# Substitutions in a nanobody against a PucR family regulator

The target is a PucR family transcriptional regulator from Actinomycetes, possibly a single domain of it: MTTVLSPLLEARGGPESLLGTLEAVFASQGNQTAAARRLGVSTRAVTYRLERIRRLTGFSPDDPTQRFTLETAVLGARLLDWPAHPLR

The starting nanobody, numbered sequentially along its chain, was: EVQLQASGGGFVQPGGSLRLSCAASGSTSSIYVMGWFRQAPGKEREFVSAINIRSSGSSYYADSVKGRFTISRDNSKNTVYLQMNSLRAEDTATYYCAPVDPLVSIGEYKYWGQGTQVTVSS

Folding the sequences together gives this model.
């Protein structure tokens, strides 16, 4: 069974910065410089976090199909207030 | 397994309205969020709207449809609805419903069904 966001729970410092980075990138239609501006960090920091997400989850935001998978999972997380309210 | 059936599409003039339905059957106890998606010919599938069907009833809309579309649920019928108002030509697409879950890959979900066609044309 393929999981999407649960590996982010293993991230040092918790999953919140990585989830926030995904949200900012998706709100910016994939533009990493614009996402960095939203987050108040450098573009290189965004690139590094996206690589961490790819390594942890196995899904690359650069691939259109895998990006769609990440985007829909992040929408689910927001609607469920995950991981603060874990799924049973 | 879960079966999802989208229906209610049709032909409508710009400015018109349609109401889509997504009926769920089978093993639905693990579904917490239901989403509407659409795909126009030659374009990638895109998110339209989603709703938490278990607890909060919270909903979310893509910016392109916010203010024009309303998602709702009727849990007694295991059905989610999409009320589409002020329809535009760019809303023309096949509309699909699918579960949305931070733990489950939507791209690998193979039971999207046939979808329901919405055509907005003068």
């Amino acid at each position: 069974m393929t999981t999407v966001l649960s590996p982010l729970l293993e991230a040092r410092g918790g999953p919140e910065s990585l989830l926030g980075t995904l949200e900012a990138v998706f709100a910016s239609q994939g533009n990493q410089t614009a996402a960095a501006r939203r987050l108040g960090v450098s573009t290189r920091a965004v690139t590094y976090r996206l690589e961490r997400i790819r390594r942890l989850t196995g899904f690359s935001p650069d691939d259109p199909t895998q990006r769609f998978t990440l985007e829909t999972a992040v929408l689910g997380a927001r609607l469920l207030d995950w991981p603060a309210h874990p799924l049973r | 397994e879960v079966q999802l059936q989208a229906s209610g599409g049709g032909f409508v003039q710009p400015g018109g309205s349609l109401r889509l339905s997504c009926a769920a059957s089978g093993s639905t106890s693990s579904i917490y969020v239901m989403g509407w998606f659409r795909q126009a010919p030659g374009k990638e599938r895109e998110f339209v709207s989603a709703i938490n069907i278990r607890s909060s009833g919270s909903s979310y809309y893509a910016d392109s449809v916010k203010g024009r579309f309303t998602i709702s649920r009727d849990n007694s019928k295991n059905t989610v609805y999409l009320q589409m108002n002020s329809l535009r030509a760019e809303d023309t697409a096949t509309y699909y419903c699918a579960p949305v879950d931070p733990l489950v890959s939507i791209g690998e979900y193979k039971y999207w069904g046939q979808g329901t066609q919405v055509t907005v044309s003068s």

All structures and binding effects here are model predictions, and experiments might show something different.

Mutant 1. Changing serine 58 to glycine in the nanobody's CDR2 loop left predicted binding about the same. Both residues only grazed the target's Leu79, so the serine hydroxyl seemed to contribute little. The starting design remained the baseline.

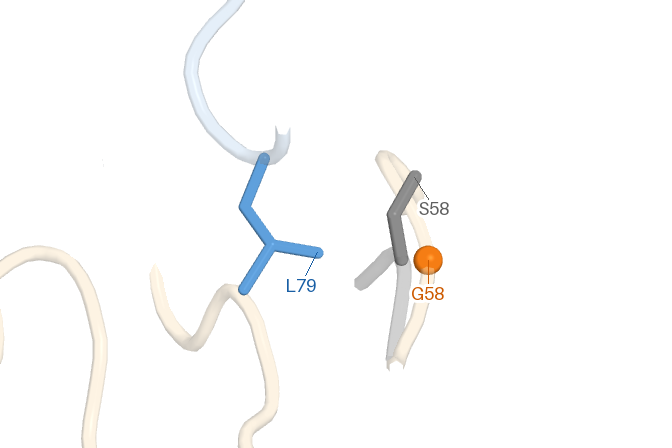
Serine 58 to glycine near Leu79, with the old side chain gray, the new one orange and target residues blue. Dashes in these pictures mark polar contacts in a single prediction; the text goes by what most predictions agree on, which may be fewer bonds.

Mutant 2. Asparagine 52 to phenylalanine in CDR2, with aspartate 101 to glycine, serine 105 to isoleucine and isoleucine 106 to valine in CDR3, was predicted to bind far worse. The complex could not be modelled reliably. Phenylalanine cannot reproduce Asn52's side-chain hydrogen bond to the backbone of target Leu79, but any of the substitutions could have been responsible.

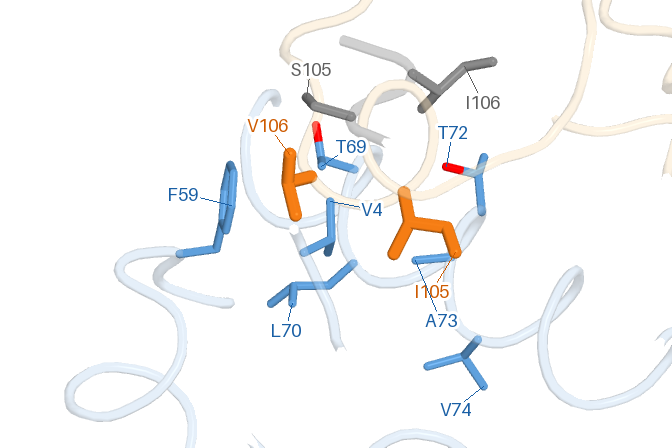
Serine 105 to isoleucine and isoleucine 106 to valine, overlaid on the earlier pose near target Phe59, Thr69 and Thr72.

Mutant 3. With isoleucine 106 to threonine and glycine 107 to histidine, the modelled interaction was essentially unchanged. The smaller, more polar Thr106 kept contact with target Thr72 but lost Phe68, while His107 reached target Thr65. New CDR3 contacts with the target's Met1 and Thr2 may have helped offset the loss.

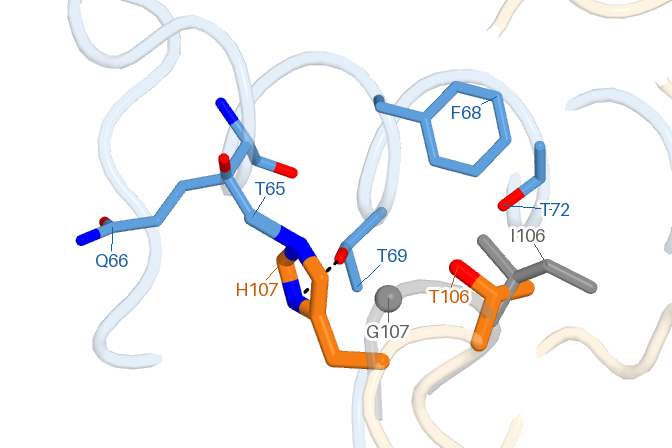
Isoleucine 106 to threonine and glycine 107 to histidine, with target Thr65, Phe68 and Thr72.

Mutant 4. Proline 102 to glycine, leucine 103 to glutamate, valine 104 to alanine and serine 105 to glutamate made the modelled interaction much weaker, leaving no dependable pose. In the baseline, Pro102 and Leu103 covered a hydrophobic target patch that included Trp82 and Leu87. A more flexible, more charged CDR3 probably suited that surface poorly.

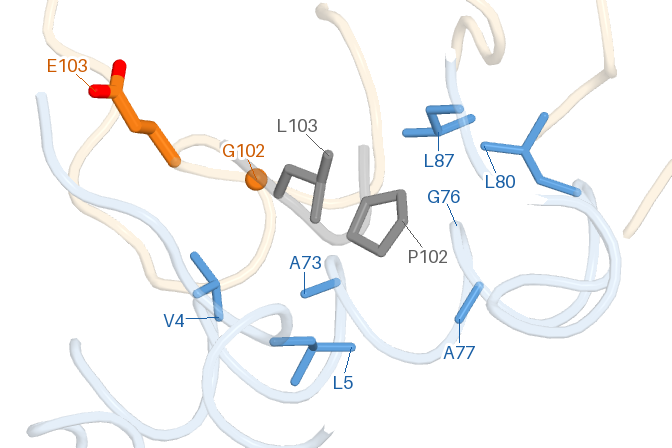
Proline 102 to glycine and leucine 103 to glutamate, overlaid on the earlier pose near target Leu5, Leu80 and Leu87.

Mutant 5. Alanine 50 to phenylalanine in CDR2, plus proline 102 to methionine, leucine 103 to tryptophan and glutamate 108 to asparagine, was predicted to bind about as well as the baseline. Met102 lost all of proline's contacts, Trp103 met target Thr3 instead of Trp82 and Leu87, and position 108 stayed unengaged. Phe50, however, lay against the target's Thr72, Leu75 and Leu79, perhaps compensating with its larger surface.

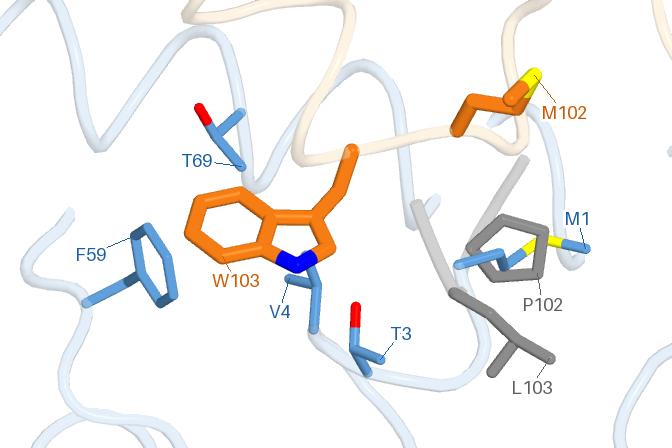
Proline 102 to methionine and leucine 103 to tryptophan near target Met1 and Thr3, with the old binder overlaid on the new pose.

Mutant 6. Valine 100 to leucine with aspartate 101 to glycine, both in CDR3, was predicted to bind far better and became the baseline. Leu100 touched target Thr72 as valine had, and Gly101 skimmed Thr72, Ala73 and Gly76. The contacts did not explain the gain, since binder Pro102 and Leu103 actually lost some. Removing a charge from beside a largely nonpolar helix surface may have helped.

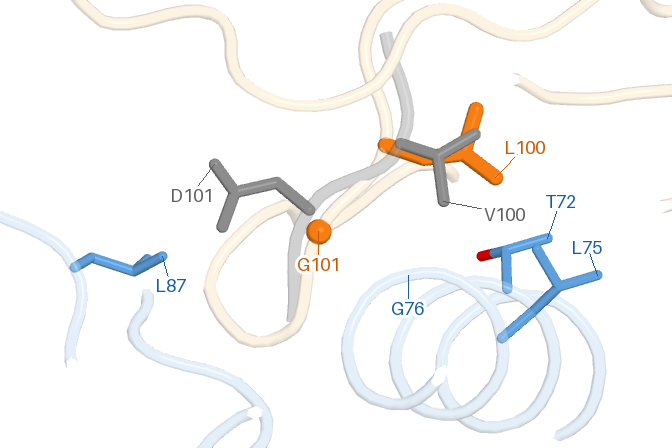
Valine 100 to leucine and aspartate 101 to glycine, with target Thr72, Leu75 and Gly76.

Mutant 7. Returning leucine 100 to valine made no real difference to predicted binding, although valine only brushed target Thr72 and Gly76. This pointed to Gly101 as the source of the previous gain. The baseline kept Leu100.

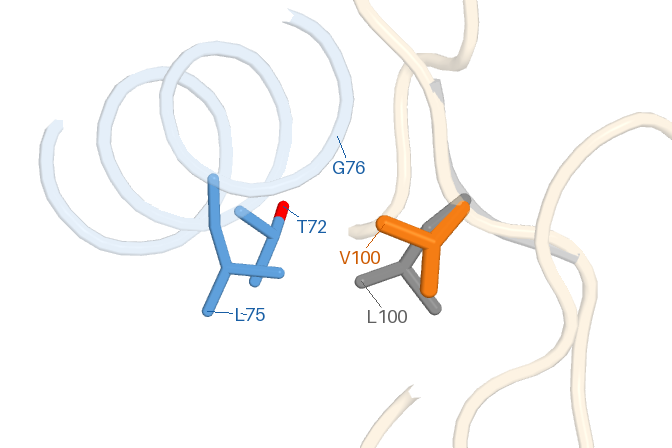
Leucine 100 to valine, with target Thr72, Leu75 and Gly76.

Mutant 8. After proline 102 to tryptophan and isoleucine 106 to glutamine, the modelled interaction became much weaker. Pro102 had formed a backbone hydrogen bond with target Leu5 and nestled against Ala77 and Trp82, whereas Trp102 reached only Met1. Polar Gln106 lost isoleucine's contacts with target Phe68, Thr69 and Thr72. The nanobody settled differently, plausibly because both anchors were gone.

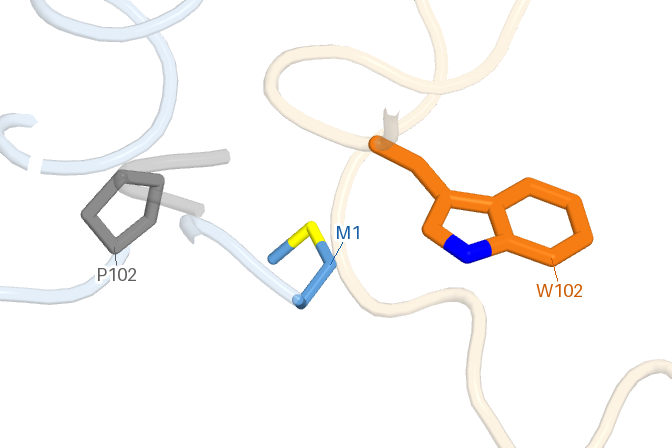
Proline 102 to tryptophan near target Met1, with the old binder overlaid on the new pose.

Mutant 9. Serine 58 to phenylalanine together with glycine 101 to lysine was predicted to bind far worse, and no trustworthy pose emerged. Lysine put a long, charged side chain where glycine had lain beside target Gly76. Crowding there was plausible, but the bulky Phe58 could also have been at fault.

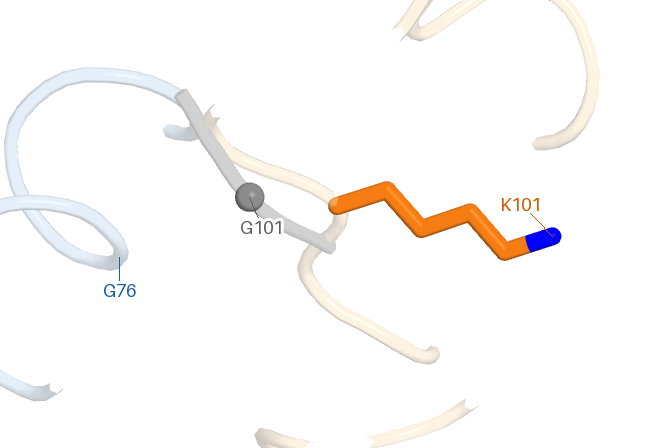
Glycine 101 to lysine, with target Gly76.

Mutant 10. Serine 105 to aspartate in CDR3 strengthened the modelled interaction, giving a new baseline. Serine had rested against target Thr2. Aspartate kept that contact, added Phe59 and Thr69, and hydrogen-bonded to Thr69. A carboxylate is a good acceptor for a threonine hydroxyl, which likely contributed to the gain.

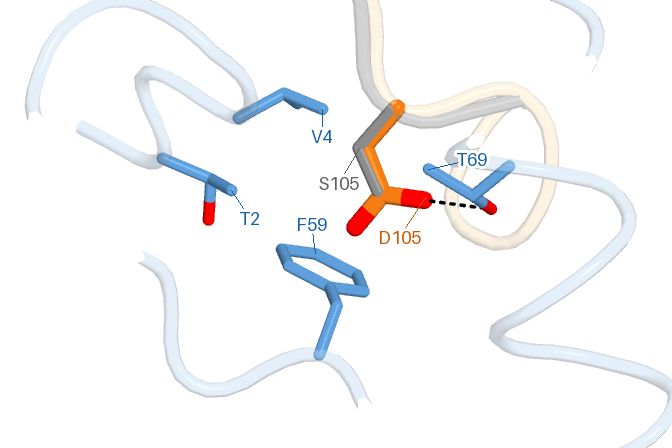
Serine 105 to aspartate, with target Thr2, Phe59 and Thr69.

Mutant 11. Predicted binding was far worse with serine 58 to phenylalanine and aspartate 105 to arginine, and the nanobody could not be placed with confidence. Arginine replaced the short acceptor beside target Thr69 with a long, positive donor. Because Phe58 was also present in mutant 9, its effect could not be separated from arginine's.

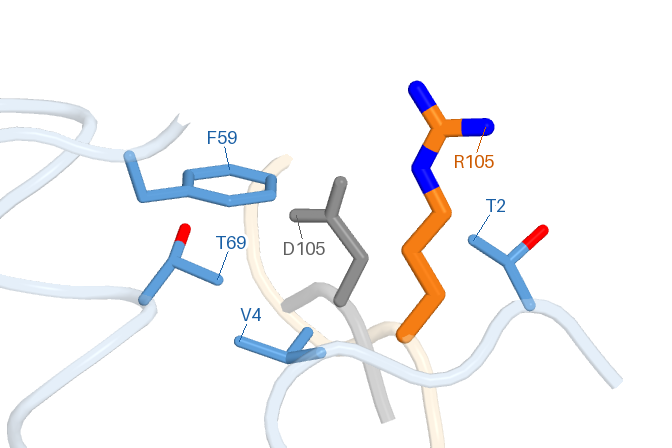
Aspartate 105 to arginine, with target Thr2, Phe59 and Thr69.

Mutant 12. Serine 58 to glycine with leucine 100 to phenylalanine was predicted to bind worse. Phe100 spread beyond target Thr72 to Leu75 and Gly76, while binder Leu103 lost contact with target Thr3. Gly58 had been neutral earlier, so the aromatic ring was the likelier cause, perhaps because it nudged the loop. More contact did not guarantee a better fit.

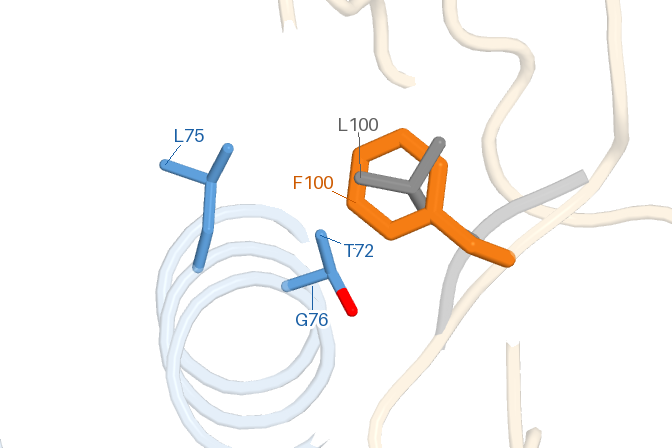
Leucine 100 to phenylalanine, with target Thr72, Leu75 and Gly76.

Mutant 13. Valine 33 to leucine in CDR1, serine 58 to proline, serine 59 to leucine and isoleucine 106 to aspartate greatly weakened the modelled interaction. Leu33 still met target Leu79 and Leu80, but the other substituted residues made no lasting contact. The nanobody moved, and its Asn52 lost the hydrogen bond to target Leu79. Placing a charge where isoleucine had covered target Phe68 may have contributed.

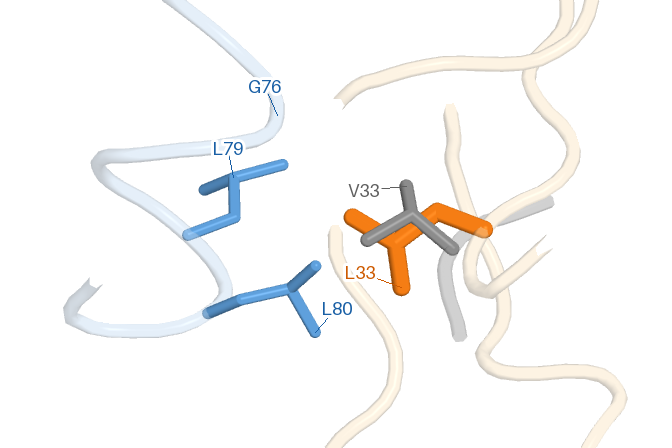
Valine 33 to leucine, with target Leu79 and Leu80.

Mutant 14. Tyrosine 32 to aspartate in CDR1, serine 59 to arginine, proline 102 to methionine and isoleucine 106 to asparagine were together predicted to bind far worse. Asp32 kept target Leu80 but lost tyrosine's contact with Leu87 and its hydrogen bond to the Arg88 backbone. Arg59, like serine, hardly reached target Leu79. Met102 and Asn106 disengaged and the binding position changed, so the damage may have had several sources.

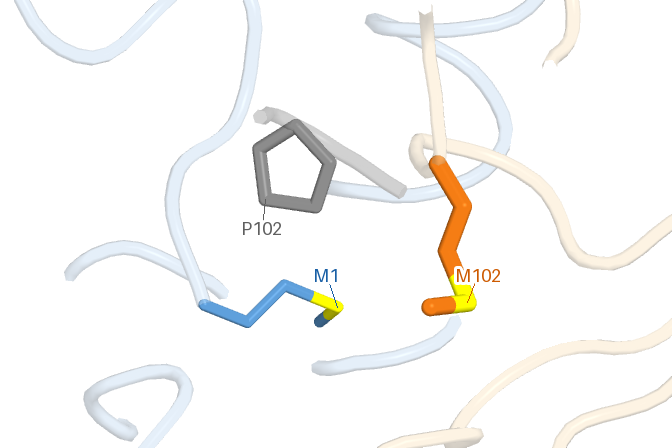
Proline 102 to methionine near target Met1, with the old binder overlaid on the new pose.

Mutant 15. Leucine 100 to valine, now alongside Asp105, again left predicted binding about level. Valine made only glancing contact with target Thr72, Leu75 and Gly76, suggesting that leucine's closer fit against Thr72 mattered little. The baseline was retained.

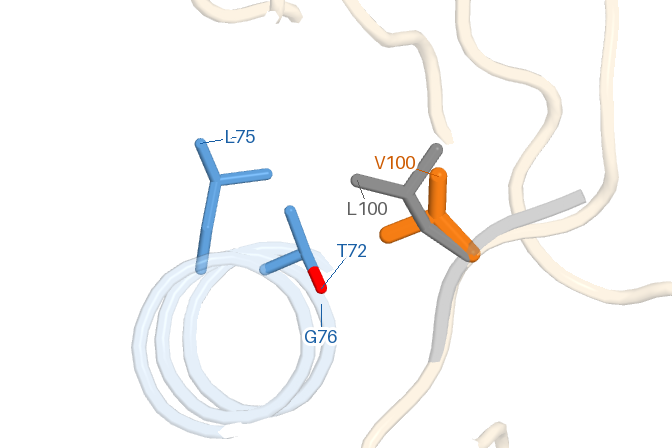
Leucine 100 to valine beside target Thr72, Leu75 and Gly76.

Mutant 16. Isoleucine 53 to leucine in CDR2, leucine 100 to valine, isoleucine 106 to leucine and glutamate 108 to serine gave a stronger modelled interaction, and all entered the baseline. Position 53 stayed off the target, and Val100 again touched it lightly. Leu106 held target Phe68 and Thr72, Ser108 came near Thr69, and the binder's framework Trp112 gained contact with Phe68. A better fit around that ring was possible, but no single substitution could be credited.

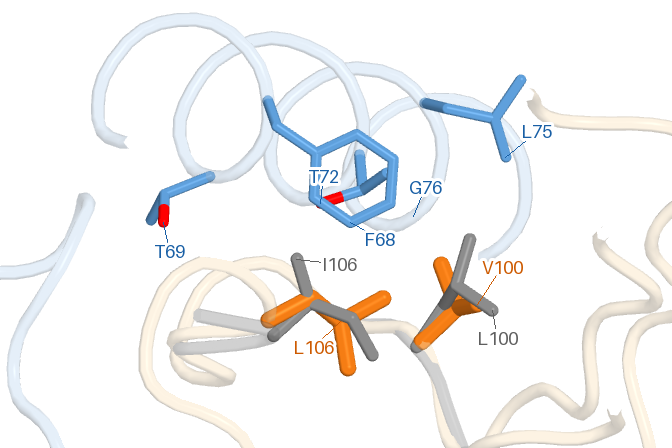
Isoleucine 106 to leucine and leucine 100 to valine, with target Phe68, Thr72 and Leu75.

Mutant 17. Asparagine 52 to serine was predicted to bind about equally well and was not kept. The shorter serine lost the hydrogen bond to the backbone of target Leu79. Binder Arg54, however, gained contact with target Leu80 and bonded to the Pro86 backbone, possibly making up the difference.

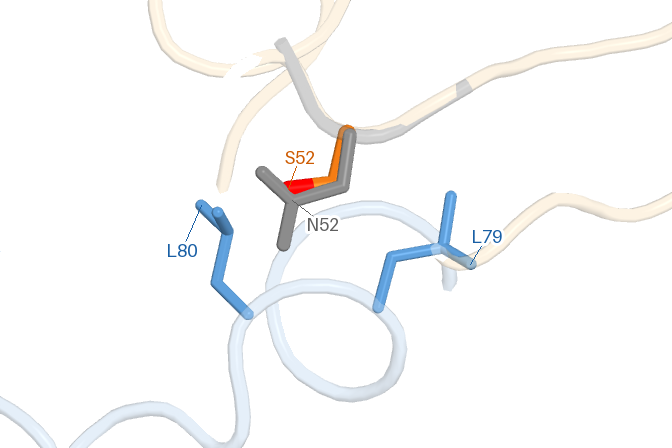
Asparagine 52 to serine, with target Leu79 and Leu80.

Mutant 18. With leucine 106 to tryptophan, the modelled interaction became much weaker. Tryptophan still lay against target Phe68 and Thr72, but its neighbours Asp105 and Gly107 both lost hydrogen bonds to target Thr69. The large ring probably pushed this stretch of CDR3 out of position.

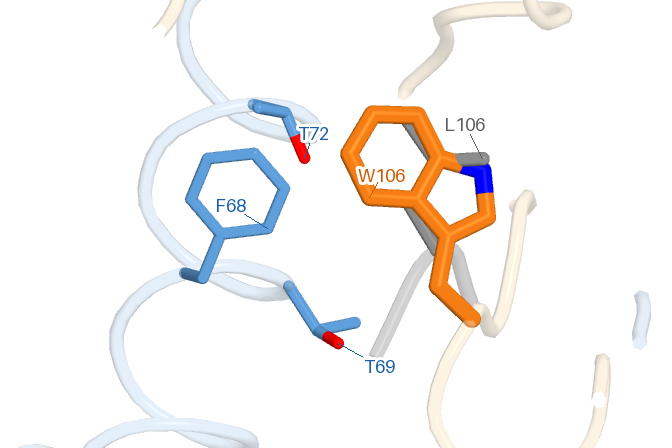
Leucine 106 to tryptophan, with target Phe68, Thr69 and Thr72.

Mutant 19. Leucine 103 to glycine with aspartate 105 to tyrosine was predicted to bind far worse. Glycine gave up leucine's contacts with target Ser6 and Leu87. Tyr105 still touched target Phe59 and Thr69, but lost Thr2 and the hydrogen bond to Thr69. Either loss could have mattered.

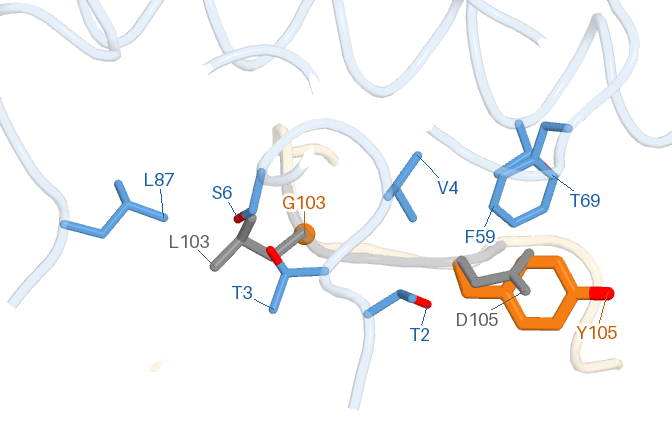
Aspartate 105 to tyrosine and leucine 103 to glycine, with target Ser6, Phe59, Thr69 and Leu87.

Mutant 16 was the best design overall, with a confidently modelled interface, and was predicted to bind far better than the start. It carried Leu53, Gly101, Asp105, Leu106 and Ser108, with position 100 back at valine.

Its sequence was: EVQLQASGGGFVQPGGSLRLSCAASGSTSSIYVMGWFRQAPGKEREFVSAINLRSSGSSYYADSVKGRFTISRDNSKNTVYLQMNSLRAEDTATYYCAPVGPLVDLGSYKYWGQGTQVTVSS

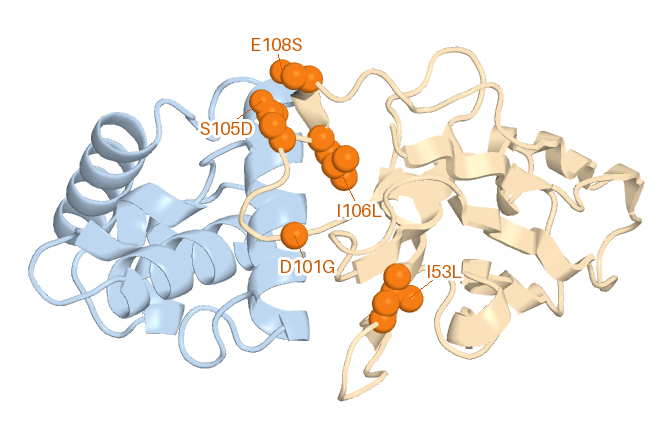
The final complex, with the target pale blue, the binder pale orange and side chains that differ from the start as orange spheres.

The predictions favored a binder that covered this target's hydrophobic helix surfaces and added a few well-placed hydrogen bonds. Binder Phe37, Leu106 and Trp112 surrounded target Phe68, while Tyr32, Val33, Phe47 and Tyr60 covered the stretch around target Leu75, Leu79 and Leu80. Binder Pro102 bonded through its backbone to target Leu5 and, with Leu103, met the patch around Trp82 and Leu87. Its removal was tolerated only in the mutant that also carried Phe50.

Within CDR3, the models preferred glycine at 101, a short acceptor such as aspartate at 105 facing target Thr69, and a medium aliphatic side chain at 100 and 106, though threonine at 106 was tolerated in one combination. They argued against tryptophan at 106 and probably phenylalanine at 100. Less certainly, because these came only in combinations, they disfavored glutamine, asparagine or aspartate at 106, glycine or glutamate at 103, and large side chains at 58, 101 and 105.